User: The target is thioredoxin from an unclassified Bacillota bacterium, and the binder is a nanobody, with both chains numbered sequentially.

Target: MKNKVMILENESQFHQMMETQNTFIMYFTTPDCGVCKVLYPRLLELHKGFDYSLLKIDASTFTELSGQYLVFAVPTVLIIHDKKEVLRESRYIDFNKIDRLLNLLSD

Starting nanobody: DVQLVESGGGVVQPGGSLRLSCVASGYTLYILIIGWYRQAPGKEREKVAHIRSSGRTYYADSAKGRFTISRDESKNTVYLQMNSLRPEDTAAYYCRAIDLSDIESYWGQGTLVTVSS

This is the structural model for those sequences.
Amino acid sequence: MKNKVMILENESQFHQMMETQNTFIMYFTTPDCGVCKVLYPRLLELHKGFDYSLLKIDASTFTELSGQYLVFAVPTVLIIHDKKEVLRESRYIDFNKIDRLLNLLSD
Amino acid sequence: DVQLVESGGGVVQPGGSLRLSCVASGYTLYILIIGWYRQAPGKEREKVAHIRSSGRTYYADSAKGRFTISRDESKNTVYLQMNSLRPEDTAAYYCRAIDLSDIESYWGQGTLVTVSS
Repeated sequence: MKNKVMILENESQFHQMMETQNTFIMYFTTPDCGVCKVLYPRLLELHKGFDYSLLKIDASTFTELSGQYLVFAVPTVLIIHDKKEVLRESRYIDFNKIDRLLNLLSD
Repeated sequence: DVQLVESGGGVVQPGGSLRLSCVASGYTLYILIIGWYRQAPGKEREKVAHIRSSGRTYYADSAKGRFTISRDESKNTVYLQMNSLRPEDTAAYYCRAIDLSDIESYWGQGTLVTVSS
């Protein structure tokens, strides 16, 4: 099932996700972020336990979107629920918090 | 850090109505989702209804058309209006809230609803 993980290619994909999905995960990276590359497999493994989409975003390409969400450092993980940011983890990402919130949201 | 106190349970005849209340209190309240679960003897706890901070609601199939969840933000209170009650609605009803401030869920102690003639 390939539609659970998406690499953002244009802003219309983001807007459609906001309109069609109640909960999803955003992962802000850049191509030269070594920590982002190390942490991405960890987030993918965690994400497999849930039915929520994971959207990977190159913050250096999508500067307007990154600014809209006040993303000033990578890596940054956001959880969107009901069109609002409900969790933010940046630089030092607490995967236990992410797992706990996703479990609470999924019942 | 969040306390939930349910009230409004009781004994009612089939076809009757009850209104349950859940009052939330605590130091820092950022309730993302609050709702009602129930557990009949010998059965697993099941979700009945919830209301999100946005105001969007959810109802289990067993509750649709008969139960209404609502919120009074000024009183930090969530209500479950239960109409057309049936014997199978007999259960302990629990309020549950997800508080975003500490990313935890909290349960009330429950209020008993008995539907019998």

Every structure and binding outcome here is predicted from models of the complex, not measured.

Is D102G a predicted upgrade over the starting design?

Model: No, it's a large downgrade. Asp102 in CDR3 only grazes the target's Arg100, yet with glycine the model finds no reliable pose. So faint a contact explains little; glycine may make the loop too flexible.

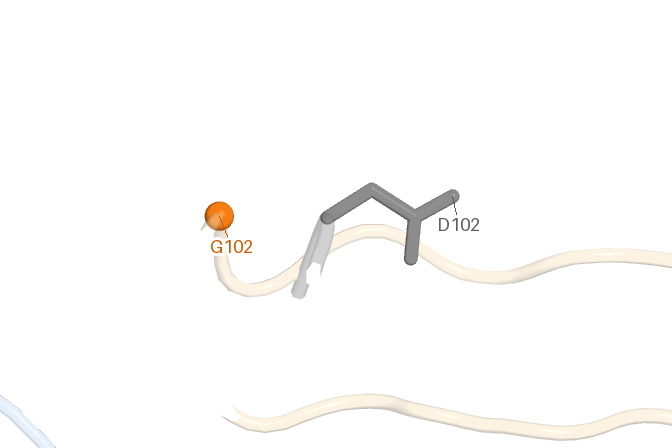
D102G, with no target residue near enough to draw; close-ups show old side chains in gray, new ones in orange and target residues in blue. Throughout, dashed lines are the polar contacts of just the one model drawn; only those that persist from model to model count as bonds in the text.

User: With I103V, would you expect a stronger or weaker binder?

Model: Weaker. Ile103 in CDR3 rests against the target's helical Lys97, Arg100 and Leu101, and makes a backbone hydrogen bond to Arg100. Valine gives no dependable pose, perhaps because it is too short to span that patch.

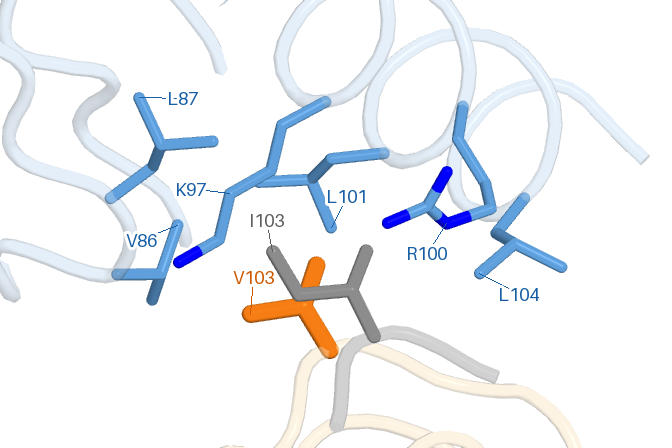
I103V with the target's Lys97, Arg100 and Leu101.

User: Is the R52T variant predicted to bind less well?

Model: No, better, and it becomes the running best. Arg52 in CDR2 hydrogen-bonds to the target's Asn22 and leans on Asp82. Threonine stays against Asp82 and hydrogen-bonds to it instead, while the binder's Arg56 also settles against Asp82. A short polar side chain seems to suit this target loop.

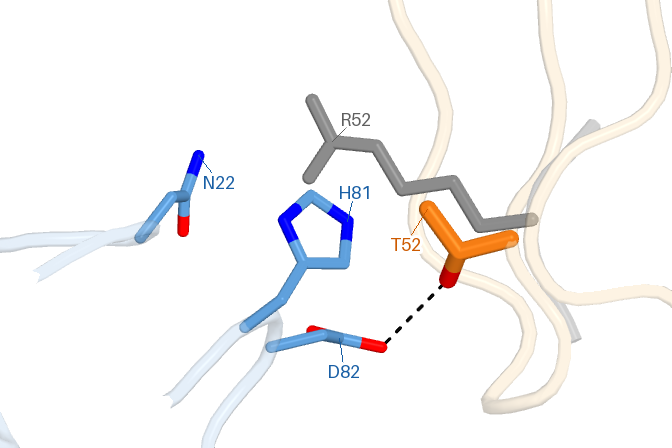
R52T with the target's Asn22, His81 and Asp82.

User: Does L32V improve modelled binding?

Model: No, it's neither better nor worse, so leucine stays. Leu32 in CDR1 lies against the target's His81 and Val86, while valine only brushes Val86. That packing apparently contributes little.

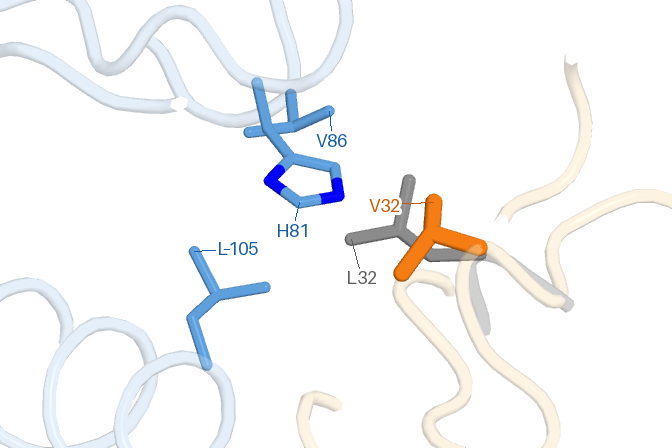
L32V with the target's His81, Val86 and Leu105.

User: Is S53F with I98F a predicted upgrade?

Model: No, it's a steep downgrade, with no trustworthy pose. Ser53 in CDR2 skims the target's Lys84, and Ile98 in CDR3 sits against the target's Leu104. Either ring could crowd the interface, but this design can't separate them.

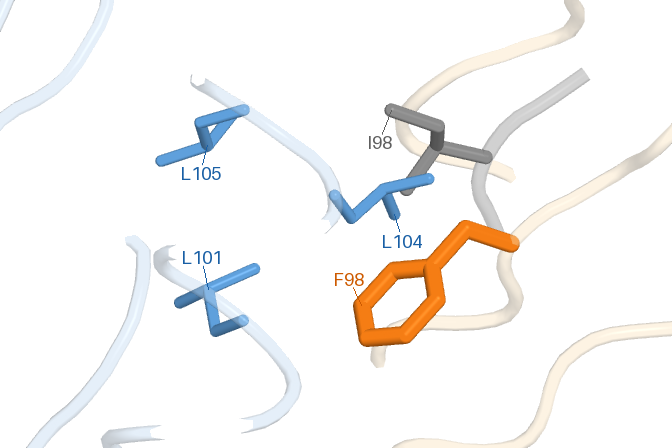
I98F with the target's Leu101, Leu104 and Leu105.

User: Would I98V with I103V be computed as stronger or weaker?

Model: Weaker. Val98 still meets the target's Leu104, but Val103 keeps only Leu101, losing Lys97 and Arg100. The binder's Leu100 also slips off Leu101, though its Tyr37 reaches the target's Asp107. I103V already did harm alone, so it is the likelier cause.

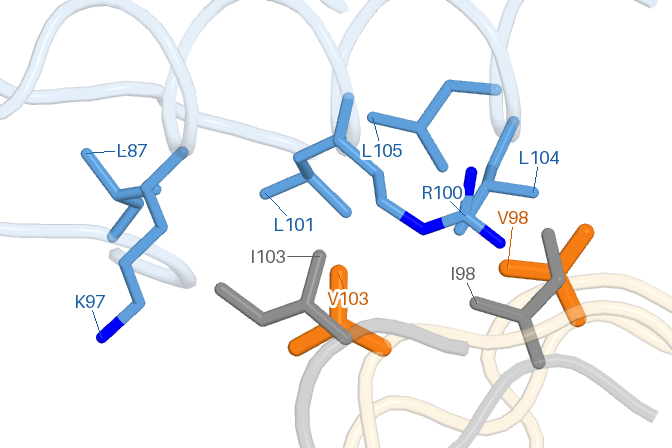
I98V and I103V with the target's Lys97, Arg100, Leu101 and Leu104.

User: Is I98L alone expected to bind less well?

Model: No, just as well, and isoleucine stays. Leucine keeps the contact with the target's Leu104 and adds Leu105. This greasy patch seems to accept either aliphatic shape.

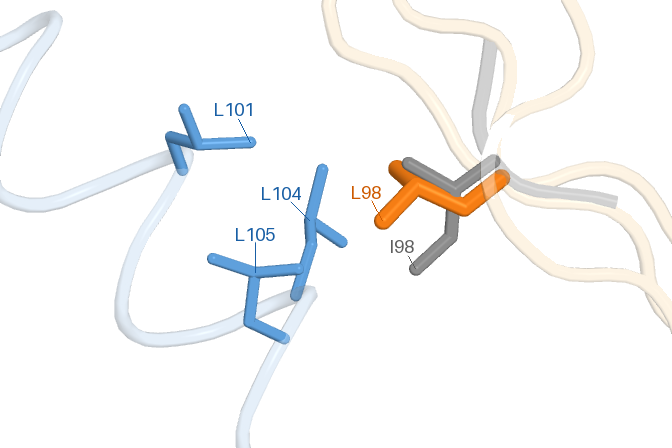
I98L with the target's Leu101, Leu104 and Leu105.

User: Does L100N represent a predicted improvement?

Model: No, a major regression. Leu100 in CDR3 nestles against the target's Val86 and Leu101, bridging a strand and a helix. Asparagine yields no convincing pose, probably because these hydrophobic neighbours offer its amide no hydrogen bonds.

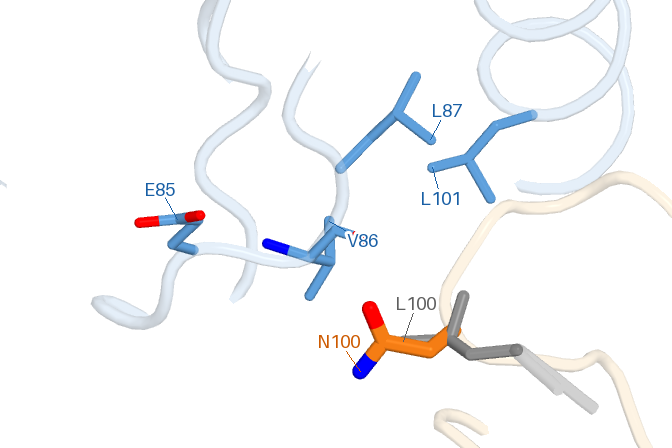
L100N laid onto the earlier design's pose, with the target's Val86, Leu87 and Leu101.

User: Is I33L an upgrade in the model?

Model: Yes, and it carries forward. Ile33 in CDR1 presses on the target's His81, whereas leucine hardly reaches it, and the binder's framework Tyr37 gains contact with the target's Asp107. The nanobody may seat itself slightly differently, though the contacts leave the cause uncertain.

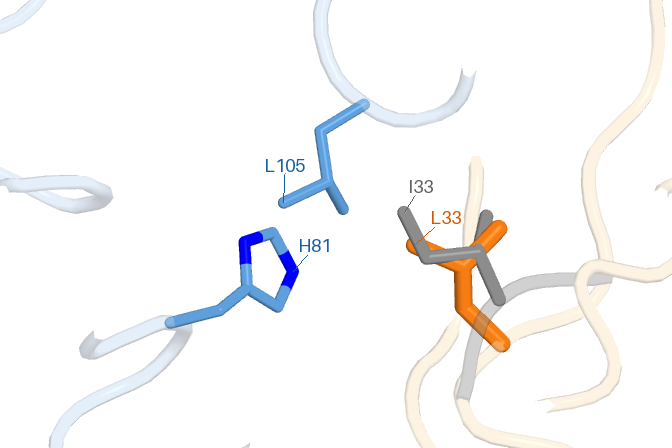
I33L with the target's His81 and Leu105.

User: With S53R and S105A, would you expect stronger or weaker binding?

Model: Stronger, and both swaps join the running best. Neither serine nor arginine at binder position 53 holds a steady contact here. In CDR3, Ser105 grazes the target's Leu104, and alanine grazes Arg100 as well. These contacts don't explain the gain, and neither swap can be singled out.

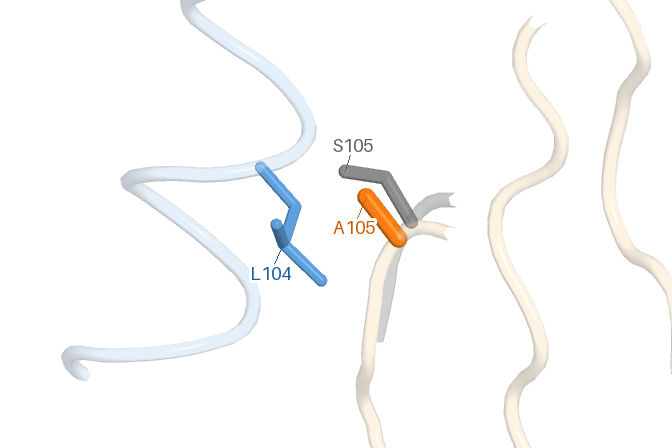
S105A with the target's Leu104.

User: Is the variant with R96F and E104W predicted to bind less well?

Model: Yes, far less well, with no reliable pose. In CDR3, Arg96 hydrogen-bonds to the backbone of the target's Leu104, and Glu104 forms a salt bridge with the target's Arg100. The aromatic replacements add bulk and remove both charges, so either could be responsible.

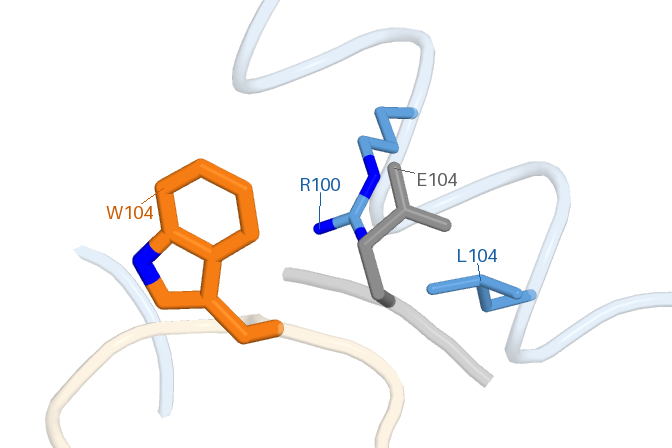
E104W with the target's Arg100 and Leu104.

User: Does S54Y with R96V improve computed binding?

Model: No, it's a severe regression, and the pose is unresolved. Ser54 in CDR2 hydrogen-bonds to the target's Asp82, where tyrosine may be too large. Valine cannot replace Arg96's bond to the target backbone. Their separate effects are unknown.

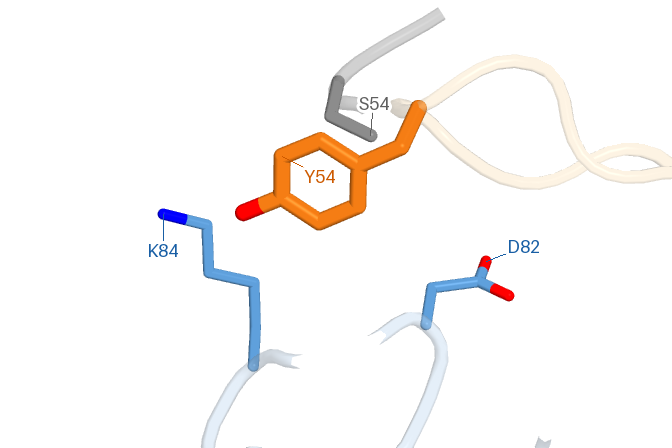
S54Y with the target's Asp82 and Lys84.

User: Is R96K a predicted upgrade?

Model: No, it's a large downgrade. Lysine forms a salt bridge with the target's Asp107 but loses the bond to Leu104's backbone, and the binder's Leu32 leaves the target's Val86. Positive charge alone seems insufficient; arginine's longer reach and broad hydrogen-bonding tip probably matter.

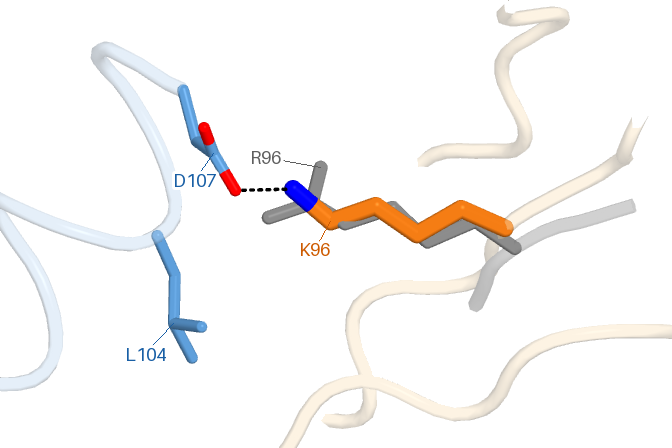
R96K with the target's Leu104 and Asp107.

User: Would I98V with L100I be modelled as stronger or weaker?

Model: Neither; it's comparable, so the running best stands. Ile98 now touches the target's Leu104 and Leu105, and valine keeps only Leu104. Ile100 preserves leucine's contacts with the target's Val86 and Leu101, consistent with a need for hydrophobicity there. The binder's Lys47 and Ser54 gain backbone hydrogen bonds with the target's Asp107 and Asp82 respectively, while its Arg56 loses Asp82.

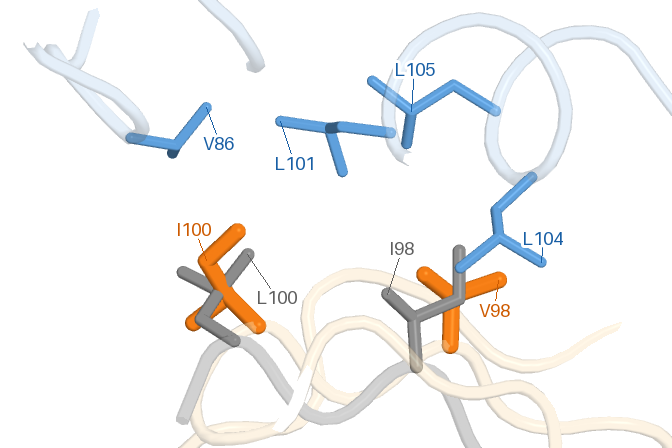
I98V and L100I with the target's Val86, Leu101, Leu104 and Leu105.

User: Is L33H expected to bind less well?

Model: Yes, less well. Leu33 just brushes the target's His81, and histidine brushes both His81 and Leu105. Such light contacts say little, but a polar ring may sit poorly beside that leucine.

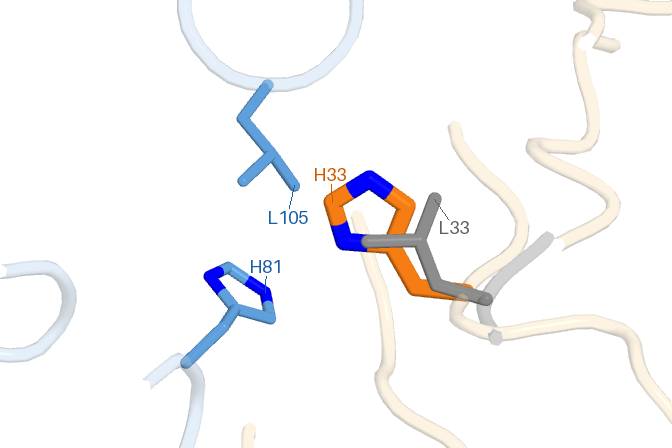
L33H with the target's His81 and Leu105.

User: Does R96Y represent a predicted improvement?

Model: No, a sharp regression. Tyrosine loses the bond to the target's Leu104 backbone and finds no steady partner. The binder's Leu32 also leaves the target's Val86, and its Tyr37 loses a hydrogen bond to Asp107's backbone. Arg96 appears to steady the wider interface.

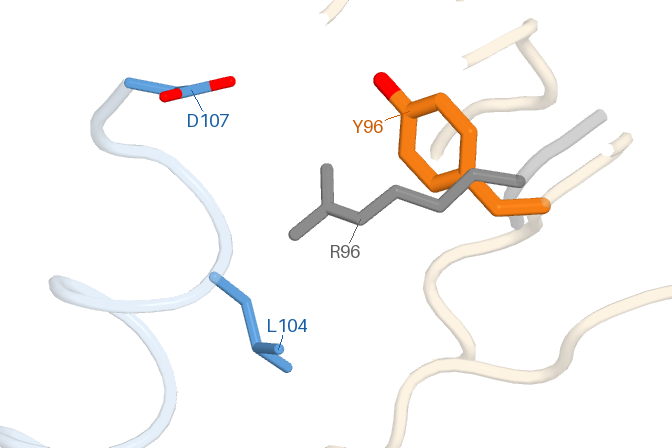
R96Y with the target's Leu104 and Asp107.

User: Is going back with T52R an upgrade in the model?

Model: No, it's a big downgrade. Arginine regains the target's Asn22 and still touches Asp82, but gives up threonine's hydrogen bond to it. The binder's Lys47 bonds to the target's Asp107 backbone, and its Arg56 escapes the like charge of the target's Lys83, yet neither compensates. The short bond to Asp82 seems more valuable.

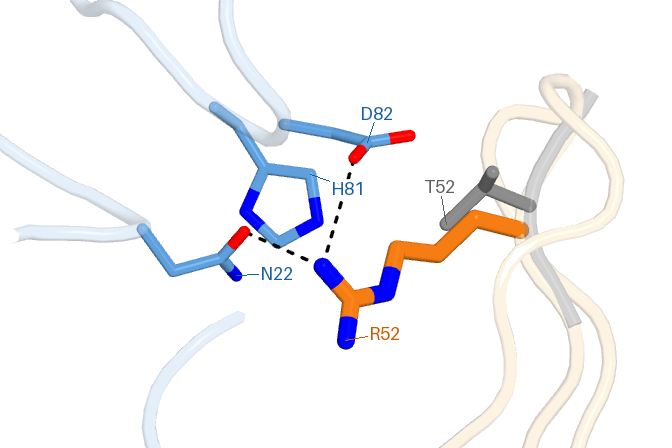
T52R with the target's Asn22, His81 and Asp82.

User: With R56V and I98V, would you expect a stronger or weaker binder?

Model: Stronger, and both are kept. Arg56 in CDR2 forms a salt bridge with the target's Asp82 but sits near its positive Lys83; valine drops both and rests on Asn22. Val98 keeps the target's Leu104 and loses Leu105. The binder's Lys47 engages the target's Asp107 and its Ser54 adds a backbone bond to Asp82, while its Leu32 leaves Val86. Relieving charge repulsion may help, but neither swap is tested alone.

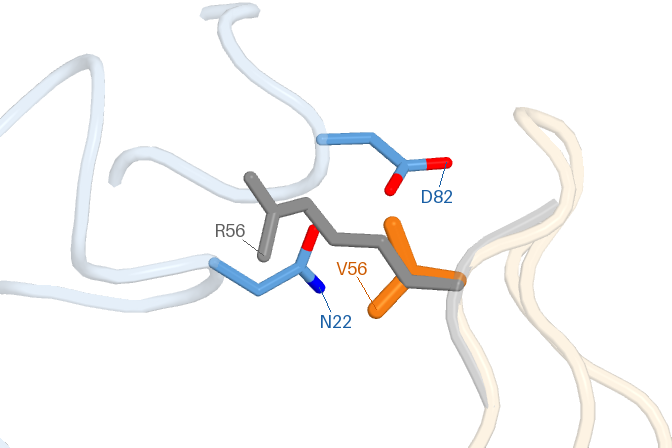
R56V with the target's Asn22 and Asp82, the old binder laid onto the new pose.

User: Is T52Y predicted to bind less well?

Model: Yes, much less well. Tyrosine touches the target's His81 and Asp82, but its hydrogen bond goes to His81 instead of Asp82. The binder's Ser54 loses its backbone bond to Asp82, Val56 leaves Asn22, and Lys47 no longer rests on Asp107. The ring probably pushes CDR2 out of place.

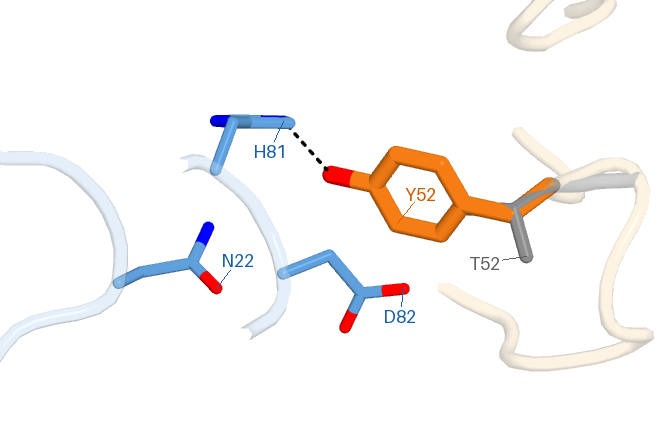
T52Y with the target's Asn22, His81 and Asp82, the old binder laid onto the new pose.

User: Which design is best overall, and what does this target want?

Model: The best carries I33L, R52T, S53R, R56V, I98V and S105A. It is predicted to bind far better than the start, with a confidently modelled interface.

Final nanobody: DVQLVESGGGVVQPGGSLRLSCVASGYTLYILLIGWYRQAPGKEREKVAHITRSGVTYYADSAKGRFTISRDESKNTVYLQMNSLRPEDTAAYYCRAVDLSDIEAYWGQGTLVTVSS

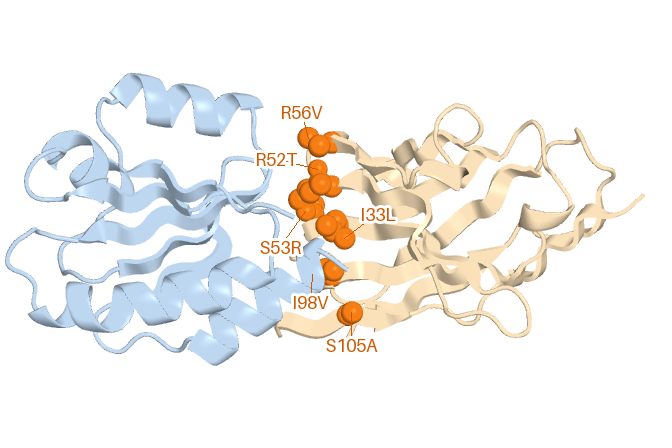
The final complex, with the target in pale blue, the binder in pale orange and side chains that differ from the start as orange spheres.

The predictions favor aliphatic CDR3 side chains against the target's hydrophobic patch: leucine or isoleucine at 100 for Val86 and Leu101, isoleucine at 103 along the helix, and valine, isoleucine or leucine at 98 for Leu104. In CDR1, they prefer leucine at 33, while 32 accepts leucine or valine.

Around that core, they favor Arg96, which in the final model bonds to the target's Leu104 backbone and pairs with Asp107. The binder's framework Tyr37 and Lys47 also hold Asp107, and its Glu104 pairs with the target's Arg100. In CDR2, the small hydroxyl-bearing Thr52 and Ser54 grip the target's Asp82, with Val56 against Asn22.

On the binder, the predictions argue against replacing Arg96, even with lysine, and against bulk at 52, asparagine at 100, histidine at 33, glycine at 102 and valine at 103. Aromatics at 53, 54, 98 and 104 are also suspect, though each appears only alongside another swap.